Researcher: A helical phenylalanine sits amid the greasy patch that the starting minibinder covers on its target, ATP synthase subunit delta from Eubacteriales.

The target sequence is MEKVDMRYAEALYELALEEDDLAAYYQDMQKVKDIFQADSMIIDFFAAALVSEKEKLALLEQTLEGQVGPYVLNFLKLLVKKKRIRWLIAICDDFKKKYLEHMGIVEGYVYSAMALDDAILTQIQSAISQKEKKQVQLQFVLDPSLLGGVKVVVGQHVYDGSLEARLGQLRAELLGSR

The starting binder is PPAGETPAERQRRLIREWRRVVATLQSKALPGLPLPPPPPPYPGLDEPDPDDDDDDENLTVDDLVRMIRTGDADQ

Predicted structure:
Amino acid sequence: MEKVDMRYAEALYELALEEDDLAAYYQDMQKVKDIFQADSMIIDFFAAALVSEKEKLALLEQTLEGQVGPYVLNFLKLLVKKKRIRWLIAICDDFKKKYLEHMGIVEGYVYSAMALDDAILTQIQSAISQKEKKQVQLQFVLDPSLLGGVKVVVGQHVYDGSLEARLGQLRAELLGSR
Amino acid sequence: PPAGETPAERQRRLIREWRRVVATLQSKALPGLPLPPPPPPYPGLDEPDPDDDDDDENLTVDDLVRMIRTGDADQ
């Protein structure tokens, strides 16, 4: 049996493909994720037995109509009616995964002990995209444990330009290959 | 919920929590409005519904697509 979050995400993804509007659905699902993560009480409210289904649906309409597409709004209403609102964040993440795979975009992470400005991040992203022969989007992660340089992880590939990696290579050469 | 809470006290608490959630949603979904201060948390609103109703176990992806398109969650 498929996981519940995967079935709901697949359904919305297939609808977005049929509508030839996948990017708009992705933007809406990212917006929904941001809104529902803004306060943990929001999901608790929509999941609570003490709040009627009618009140939950009315609140979705009052706050989100015109802010997301009508089928994304219907999708949220469906989650309320099926009592699956607690899966919403996982569903948004599953939808993002499907979107990125369709677009041929691969996510990765760049680690550094120092903040990287946007120009440097863009240069690293372009270089890694060329090496991967895919469109790579990198998210910066501050890692104070690095001595210097950067470390990039894309899927199972590691591009380790950190000072620790360079020192480790030198240490292994000094001790002799075993 | 608070111990010894009367039905009238419970309704007033639920109304306050409703207003808090609405204000939060409006501040995040409707840009340009000032963000109001959050109300104090109330325990009754954060109690989850027991998840013992799995009426969607047999719904296919195609069933879900149809329900999304129509806005009708009936099987």
């Amino acid at each position: 049996m498929e996981k519940v979050d995967m079935r709901y995400a697949e359904a919305l993804y297939e609808l977005a493909l049929e509508e030839d509007d996948l990017a708009a659905y992705y933007q809406d699902m990212q917006k929904v994720k941001d809104i529902f993560q803004a306060d943990s009480m929001i999901i608790d409210f929509f999941a609570a037995a003490l709040v009627s289904e009618k009140e939950k649906l009315a609140l979705l309409e009052q706050t989100l109509e015109g802010q997301v597409g009508p089928y994304v709004l219907n999708f949220l209403k469906l989650l309320v009616k099926k009592k699956r609102i607690r899966w919403l964040i996982a569903i948004c993440d599953d939808f993002k995964k499907k979107y990125l795979e369709h677009m041929g975009i691969v996510e990765g992470y760049v680690y550094s002990a120092m903040a990287l400005d946007d120009a440097i991040l863009t240069q690293i992203q372009s270089a890694i995209s060329q090496k991967e022969k895919k469109q790579v989007q990198l998210q910066f992660v501050l890692d104070p444990s690095l001595l210097g340089g950067v470390k990039v992880v894309v899927g199972q590939h590691v591009y380790d330009g950190s000072l620790e990696a360079r020192l480790g290579q030198l240490r292994a050469e000094l001790l002799g290959s075993r | 919920p608070p111990a010894g809470e009367t039905p009238a006290e419970r309704q007033r608490r639920l109304i306050r929590e409703w207003r808090r959630v609405v204000a939060t949603l409006q501040s995040k979904a409707l840009p340009g409005l000032p963000l109001p201060p959050p109300p104090p948390p109330y325990p009754g609103l954060d109690e989850p519904d027991p998840d013992d109703d799995d009426d969607d176990e047999n719904l296919t992806v195609d069933d879900l697509v149809r329900m999304i398109r129509t806005g009708d969650a009936d099987q």

How do they meet?

Modeller: That phenylalanine is the target's F45, and the binder's first helix lies across it. An acidic stretch of the binder then passes target K83 and R84, and its third helix rests on target Y8, A11 and L15. None of these binders has been made or tested; all structures and binding effects are predictions.

Researcher: What do the binder mutations R10S, D53S, L64E and V65T do to the interaction?

Modeller: They are predicted to loosen it. At the start, binder R10 touches target L50, binder D53 pairs with target K83, and binder L64 and V65 cover target A11, with the leucine also reaching target R7 and Y8. The mutant cannot be placed reliably, so its contacts are unknown. Burying glutamate in place of leucine is plausibly costly, though nothing isolates it. The start remains the baseline.

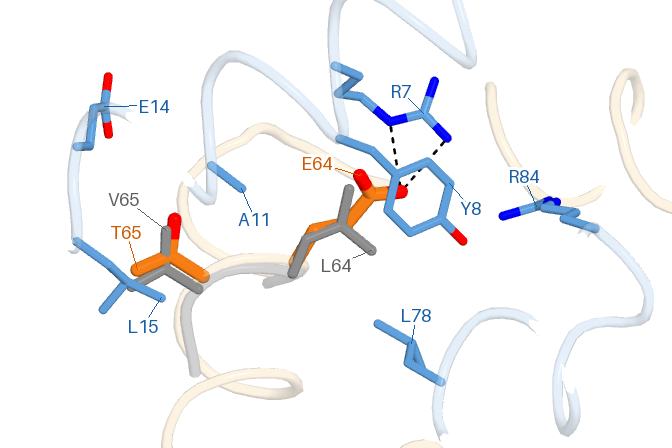
L64E and V65T near target R7, Y8, A11 and L15, with old side chains gray, new ones orange and target residues blue. Only one of the repeated predictions is pictured each time, with dashes for its possible hydrogen bonds; only those that persist from model to model count as bonds in the text.

Researcher: Is complex formation favoured or disfavoured by R20V with L45K?

Modeller: Neither; predicted formation is about the same, and the baseline stays. In the first helix, valine keeps contact with target M41 but gives up the arginine's salt bridge to target D39. In the loop, lysine loses the leucine's contact with target F45. Both contacts seem dispensable here.

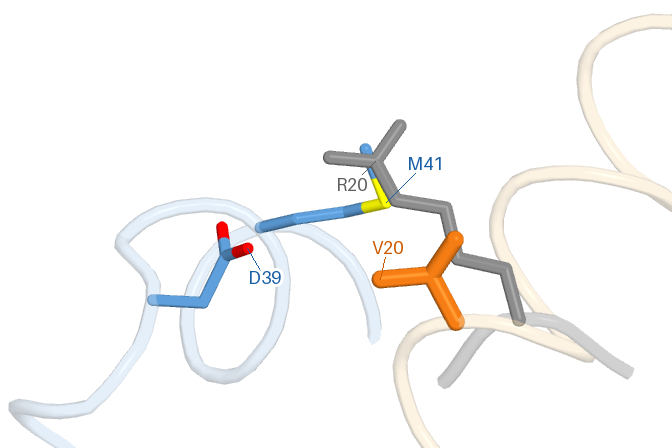
R20V beside target D39 and M41.

Researcher: Is the mutant with W18Q and D52P a stronger binder than the baseline, or a weaker one?

Modeller: A stronger one, as modelled, and it becomes the baseline. Glutamine still lies on target F45, without the tryptophan's reach to target E55. The loop aspartate has no settled partner, whereas proline rests against target R84 and W87. Its rigid ring may both steady the loop and add packing, though either mutation could be responsible.

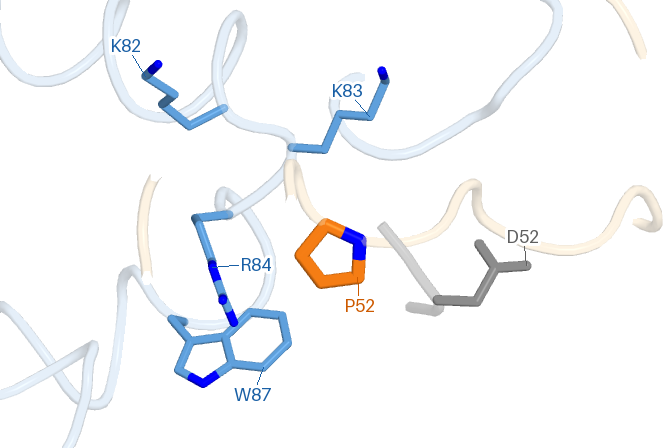
D52P near target R84 and W87, with the old binder laid onto the new pose.

Researcher: Do E17M, V22A, P50D and L64F damage the interface?

Modeller: No, predicted binding benefits, and all four carry forward. Binder D50 keeps the proline's contacts with target A49 and K83, adding a backbone hydrogen bond to target A47 and a salt bridge to target K56. Methionine, like the glutamate, meets target M41. Alanine only grazes target L59, where valine packs, and phenylalanine retains target R7 and Y8 but not A11. The loop's new polar bonds are a plausible cause, but the credit belongs to the set.

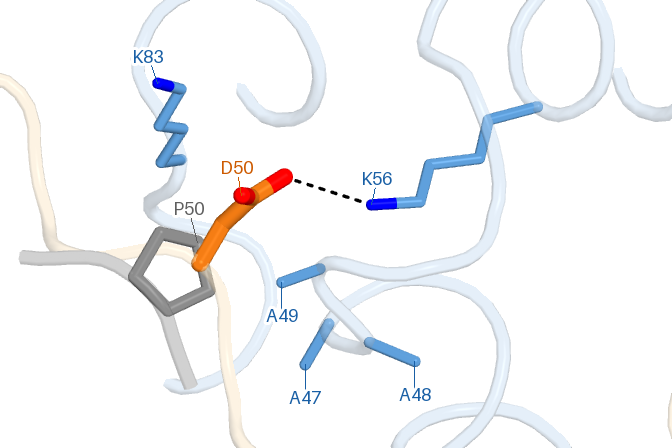
P50D among target A47, A49, K56 and K83.

Researcher: Is Q18W with P41F an improvement on the baseline?

Modeller: No, it is computed to be roughly equal, and is not kept. Tryptophan adds target L59 to the glutamine's contact with target F45. In the loop, phenylalanine reaches target V51 and E55, where proline has no regular partner. However, binder V21, L25 and Q26 each lose some packing, which may cancel the gains.

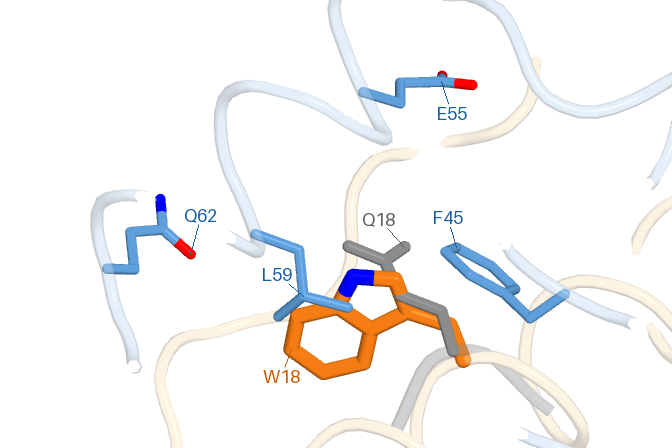
Q18W near target F45, E55, L59 and Q62.

Researcher: With E47D and D49Y, does the binder hold onto the target as well as before?

Modeller: Yes, and even better in the prediction, making this the baseline. Binder position 47 touches target L50 either way. Tyrosine gives up the aspartate's salt bridge to target R86 but still lies against that residue, while also packing against target A47 and D44 and hydrogen bonding to the latter. Binder Y42 gains packing on target D44 too. A ring with a hydroxyl seems suited to this partly polar surface, although E47D may contribute.

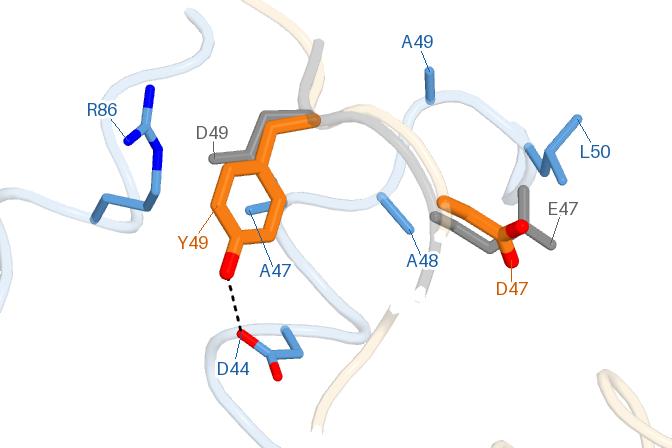
D49Y and E47D beside target D44, A47, L50 and R86.

Researcher: What does A29E do to the interaction?

Modeller: It loosens the modelled interaction, so alanine stays. At the end of the first helix, that alanine touches target Q67 and its backbone hydrogen bonds to target K31. Glutamate keeps neither, and binder K28 comes away from target I35 and A38. A small side chain probably lets this end sit close.

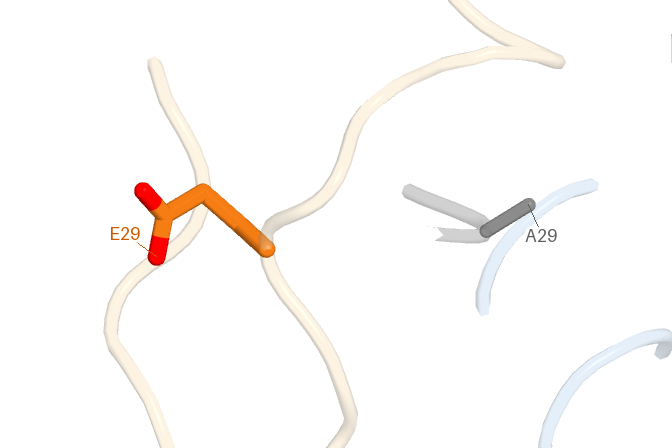
A29E, with the old binder laid onto the new pose and no target residue close enough to draw.

Researcher: Do Q18W and D51P favour or disfavour complex formation?

Modeller: They strongly disfavour it in the prediction, and are dropped. Tryptophan touches target F45 just as glutamine does. Proline trades the loop aspartate's salt bridge with target R86 for a glancing contact with target K83. Since Q18W is tolerated alongside P41F, suspicion falls on D51P, which both removes a charge and restricts the backbone.

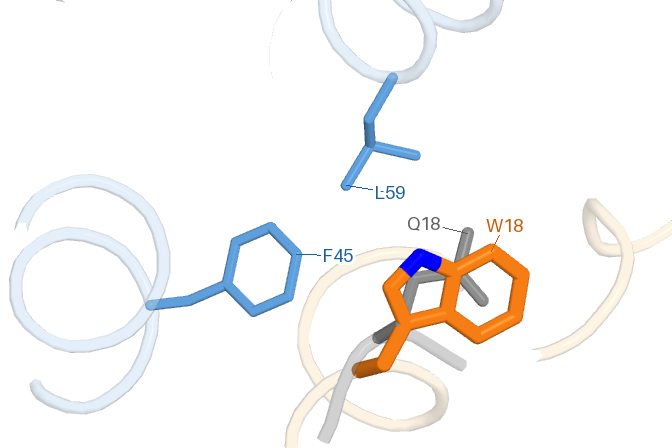
Q18W beside target F45 and L59.

Researcher: Do R20I and N58F make a stronger binder or a weaker one?

Modeller: A much weaker one, as computed, so the baseline stands. Isoleucine touches target D39 but loses the arginine's salt bridge there and its contact with target M41. Binder position 58, in the second helix, only skims target R7 either way. The pose shifts, and binder Q18 and V21 lose packing. Because R20V loses the same bridge without evident cost, the shift seems a likelier explanation, though which mutation causes it is unclear.

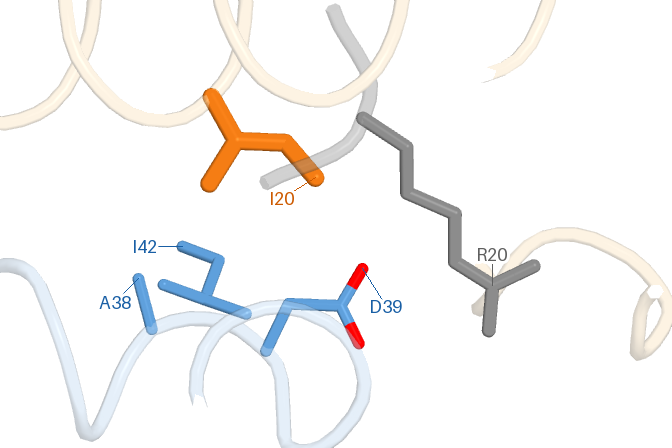
R20I near target A38, D39 and I42, with the old binder laid onto the new pose.

Researcher: Does R69M damage the interface?

Modeller: No, binding is expected to hold, though the baseline keeps arginine. Both side chains reach from the third helix to target L15. Methionine exchanges a salt bridge with target E18 for packing against target Y71, apparently an even trade.

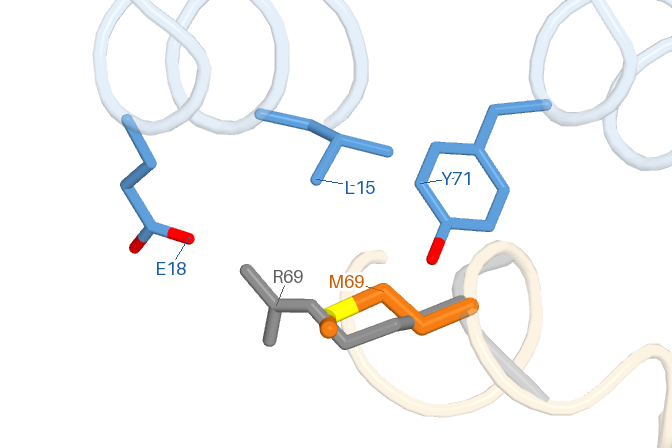
R69M among target L15, E18 and Y71.

Researcher: Is I68L an improvement?

Modeller: No, predicted binding is about level, and isoleucine stays. Leucine preserves the contacts with target L15 and F75 and the backbone bond to target N74, while leaving target Y71 for A11, L12 and L78. This hydrophobic pocket seems to accept either shape, and touching more residues brings no clear gain.

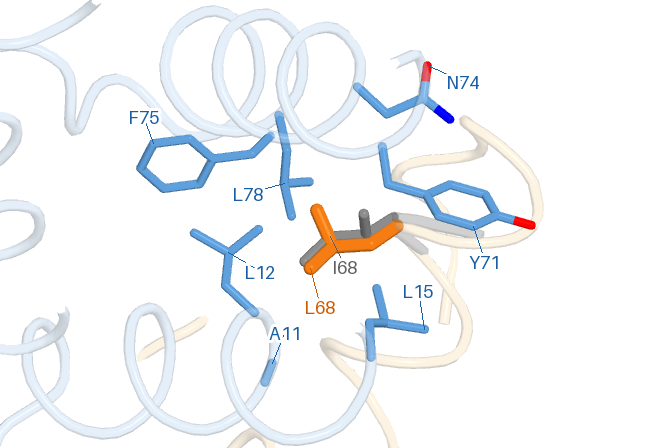
I68L among target A11, L12, L15, Y71, F75 and L78.

Researcher: Does the mutant with M17E, Y42F, Y49D and P52D hold on as well as the baseline?

Modeller: No, it is predicted to hold on far less well, and is discarded. Both binder tyrosines hydrogen bond to target D44. Phenylalanine, lacking the hydroxyl, lies at target V51 and E55 instead, and binder D49 finds no lasting partner. M17E loses target F45, and P52D loses target R84 and W87. Binder L45 also leaves target D44, which suggests the loop's anchorage fails, though no one mutation can be blamed.

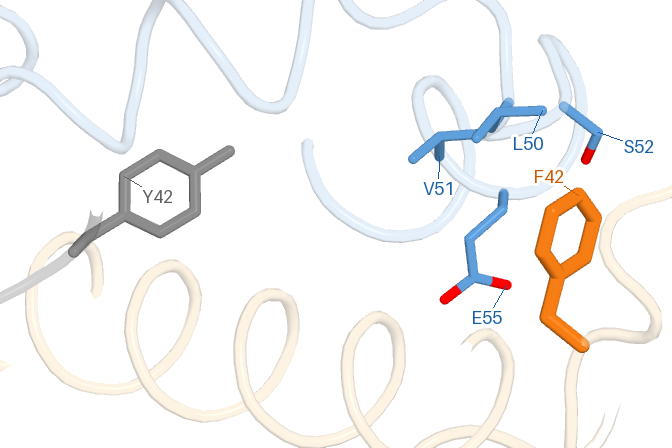
Y42F near target L50, V51, S52 and E55, with the old binder laid onto the new pose.

Researcher: What does D62Y do to the interaction?

Modeller: It tightens the predicted interaction and joins the baseline. The aspartate, on the third helix, puts a negative charge close to target E14. Tyrosine makes no persistent contact, so the benefit probably comes from relieving repulsion. Farther away, binder M17 gains packing on target D44, and binder P48 on target A49.

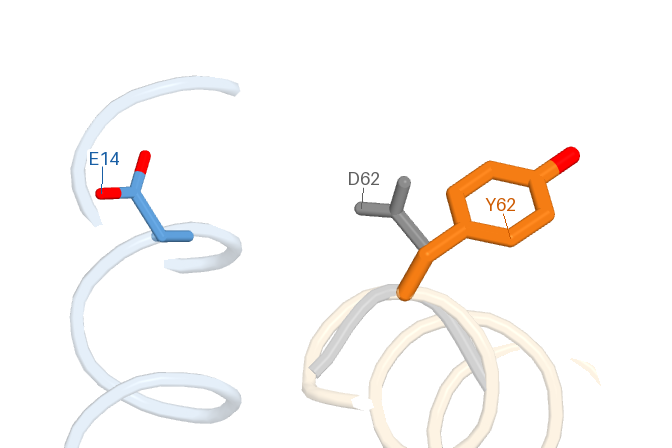
D62Y near target E14.

Researcher: Is complex formation favoured or disfavoured by M17Q, Q18W, Y42D and Y49D?

Modeller: Heavily disfavoured, as modelled, so none is kept. Both tyrosines' bonds to target D44 disappear: binder D42 ends up near the like charge of target E55, and binder D49 is unengaged. Glutamine keeps target M41 but loses the methionine's reach to target D44 and F45, while tryptophan adds target L59. Replacing the tyrosines with acids near acidic target residues is a likely cause.

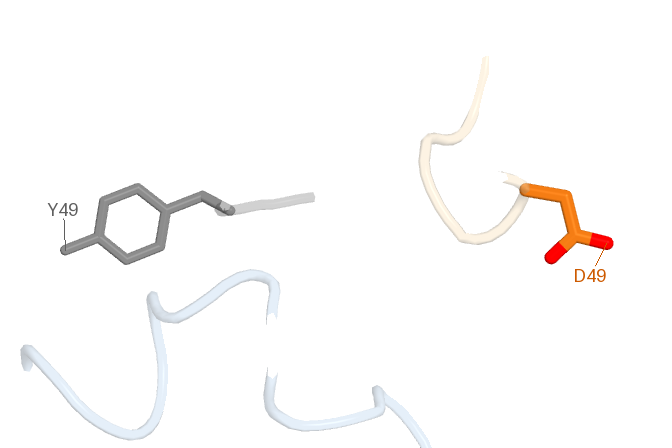
Y49D, with the old binder laid onto the new pose and no target residue near enough to show.

Researcher: Is the mutant with R13E, A22L, Y42L and D53E stronger or weaker?

Modeller: Far weaker by prediction, leaving the baseline unchanged. Binder L22 packs against target L59 and Q62, and binder E53 forms a salt bridge with target K83, both replacing faint contacts. But R13E loses a light touch on target L50, and Y42L gives up target S40, M41 and D44. Binder L45 loses its backbone bond to target D44 as well. This again points to the tyrosine without isolating it.

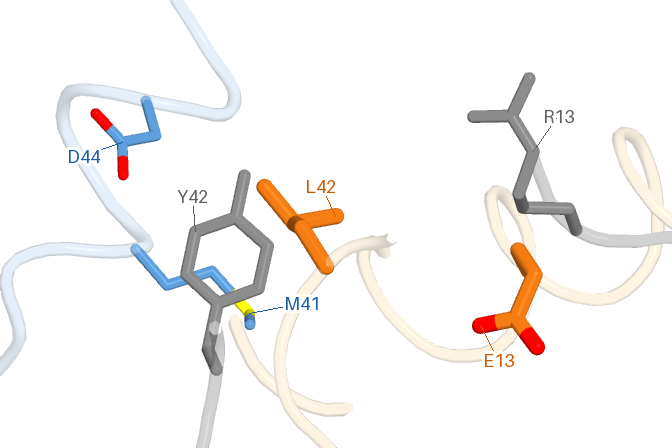
Y42L and R13E with target M41 and D44, the old binder laid onto the new pose.

Researcher: Do L14F and D51P damage the interface?

Modeller: Yes, computed binding suffers badly, and neither is kept. In the first helix, phenylalanine adds target V51 to the leucine's contact with target L50, while binder M17, L45 and D47 lose packing. Binder position 51 merely brushes target K83 before and after, so a lost salt bridge cannot explain this result. Proline may distort the loop, or the larger ring may crowd it.

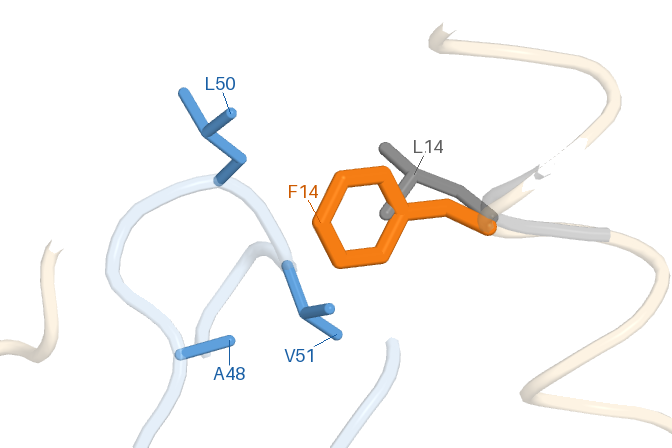
L14F beside target A48, L50 and V51.

Researcher: Is P41F alone an improvement?

Modeller: No, it is a predicted step backward, so proline stays. Neither side chain settles against the target, but neighbouring binder Y42 loses its contact with target S40 and its hydrogen bond to target D44. Proline may help position that tyrosine. The earlier tolerance of P41F comes with Q18W and a different loop sequence, so its cost seems to depend on context.

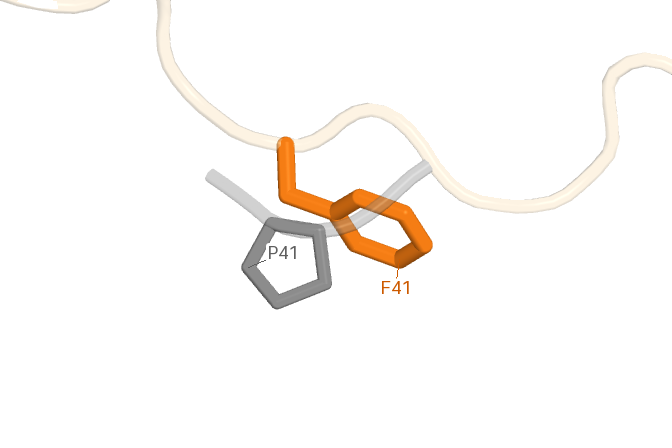
P41F, with no target residue close enough to draw.

Researcher: With L14F and Y49D, does the binder still hold on as well?

Modeller: No, its modelled hold is far weaker, and both are rejected. Phenylalanine again adds target V51. Aspartate restores the salt bridge to target R86 but loses the tyrosine's contacts with target D44 and A47, and binder Y42 also loses its bond to target D44. The bridge seems a poor substitute, though L14F may share the blame.

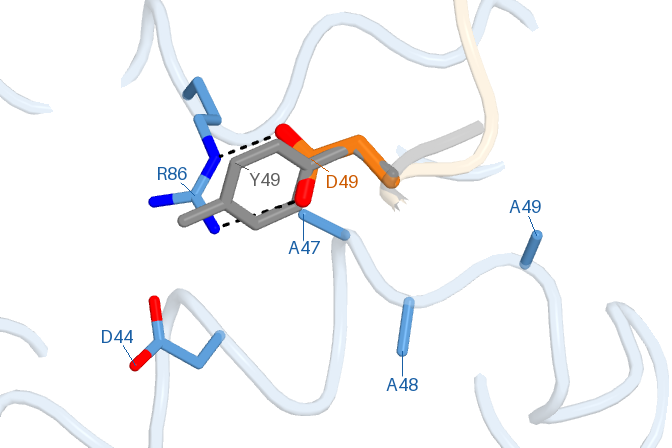
Y49D near target D44, A47 and R86.

Researcher: Which design is best overall?

Modeller: The baseline carrying E17M, W18Q, V22A, E47D, D49Y, P50D, D52P, D62Y and L64F. It is predicted to bind far better than the start, with a confidently modelled interface.

Its sequence is PPAGETPAERQRRLIRMQRRVAATLQSKALPGLPLPPPPPPYPGLDDPYDDPDDDDENLTVYDFVRMIRTGDADQ

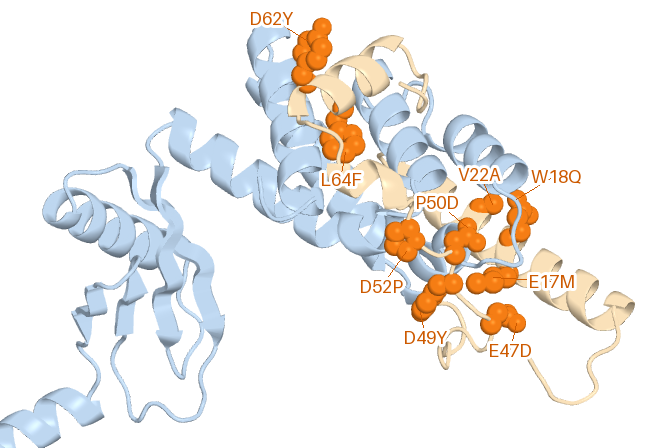
The whole final complex, with the target pale blue, the binder pale orange and side chains that differ from the start as orange spheres.

Researcher: What does this target want from a binder?

Modeller: The predictions favour two hydrophobic helical faces with a well-anchored loop between them. In the first helix, binder M17, V21 and L25 cover the patch around target M41, I42 and F45, with a small residue at binder position 29. In the third, binder V61, F64, V65 and I68 cover the region of target Y8, A11 and L15; leucine serves equally at 68.

In the loop, they favour tyrosines at binder positions 42 and 49, which can both pack against and hydrogen bond to target D44. Binder D50 pairs with target K56, and binder P52 lies on target R84 and W87. These preferences are inferred from combined mutations.

Acidic side chains appear to suit the target's lysines and R84, but are best avoided at binder positions 29 and 62, and probably 42, 49 and 64. The predictions also caution against proline at 51 and phenylalanine at 14 or 41. Added bulk seems to offer little when it disturbs the loop's hold around target D44.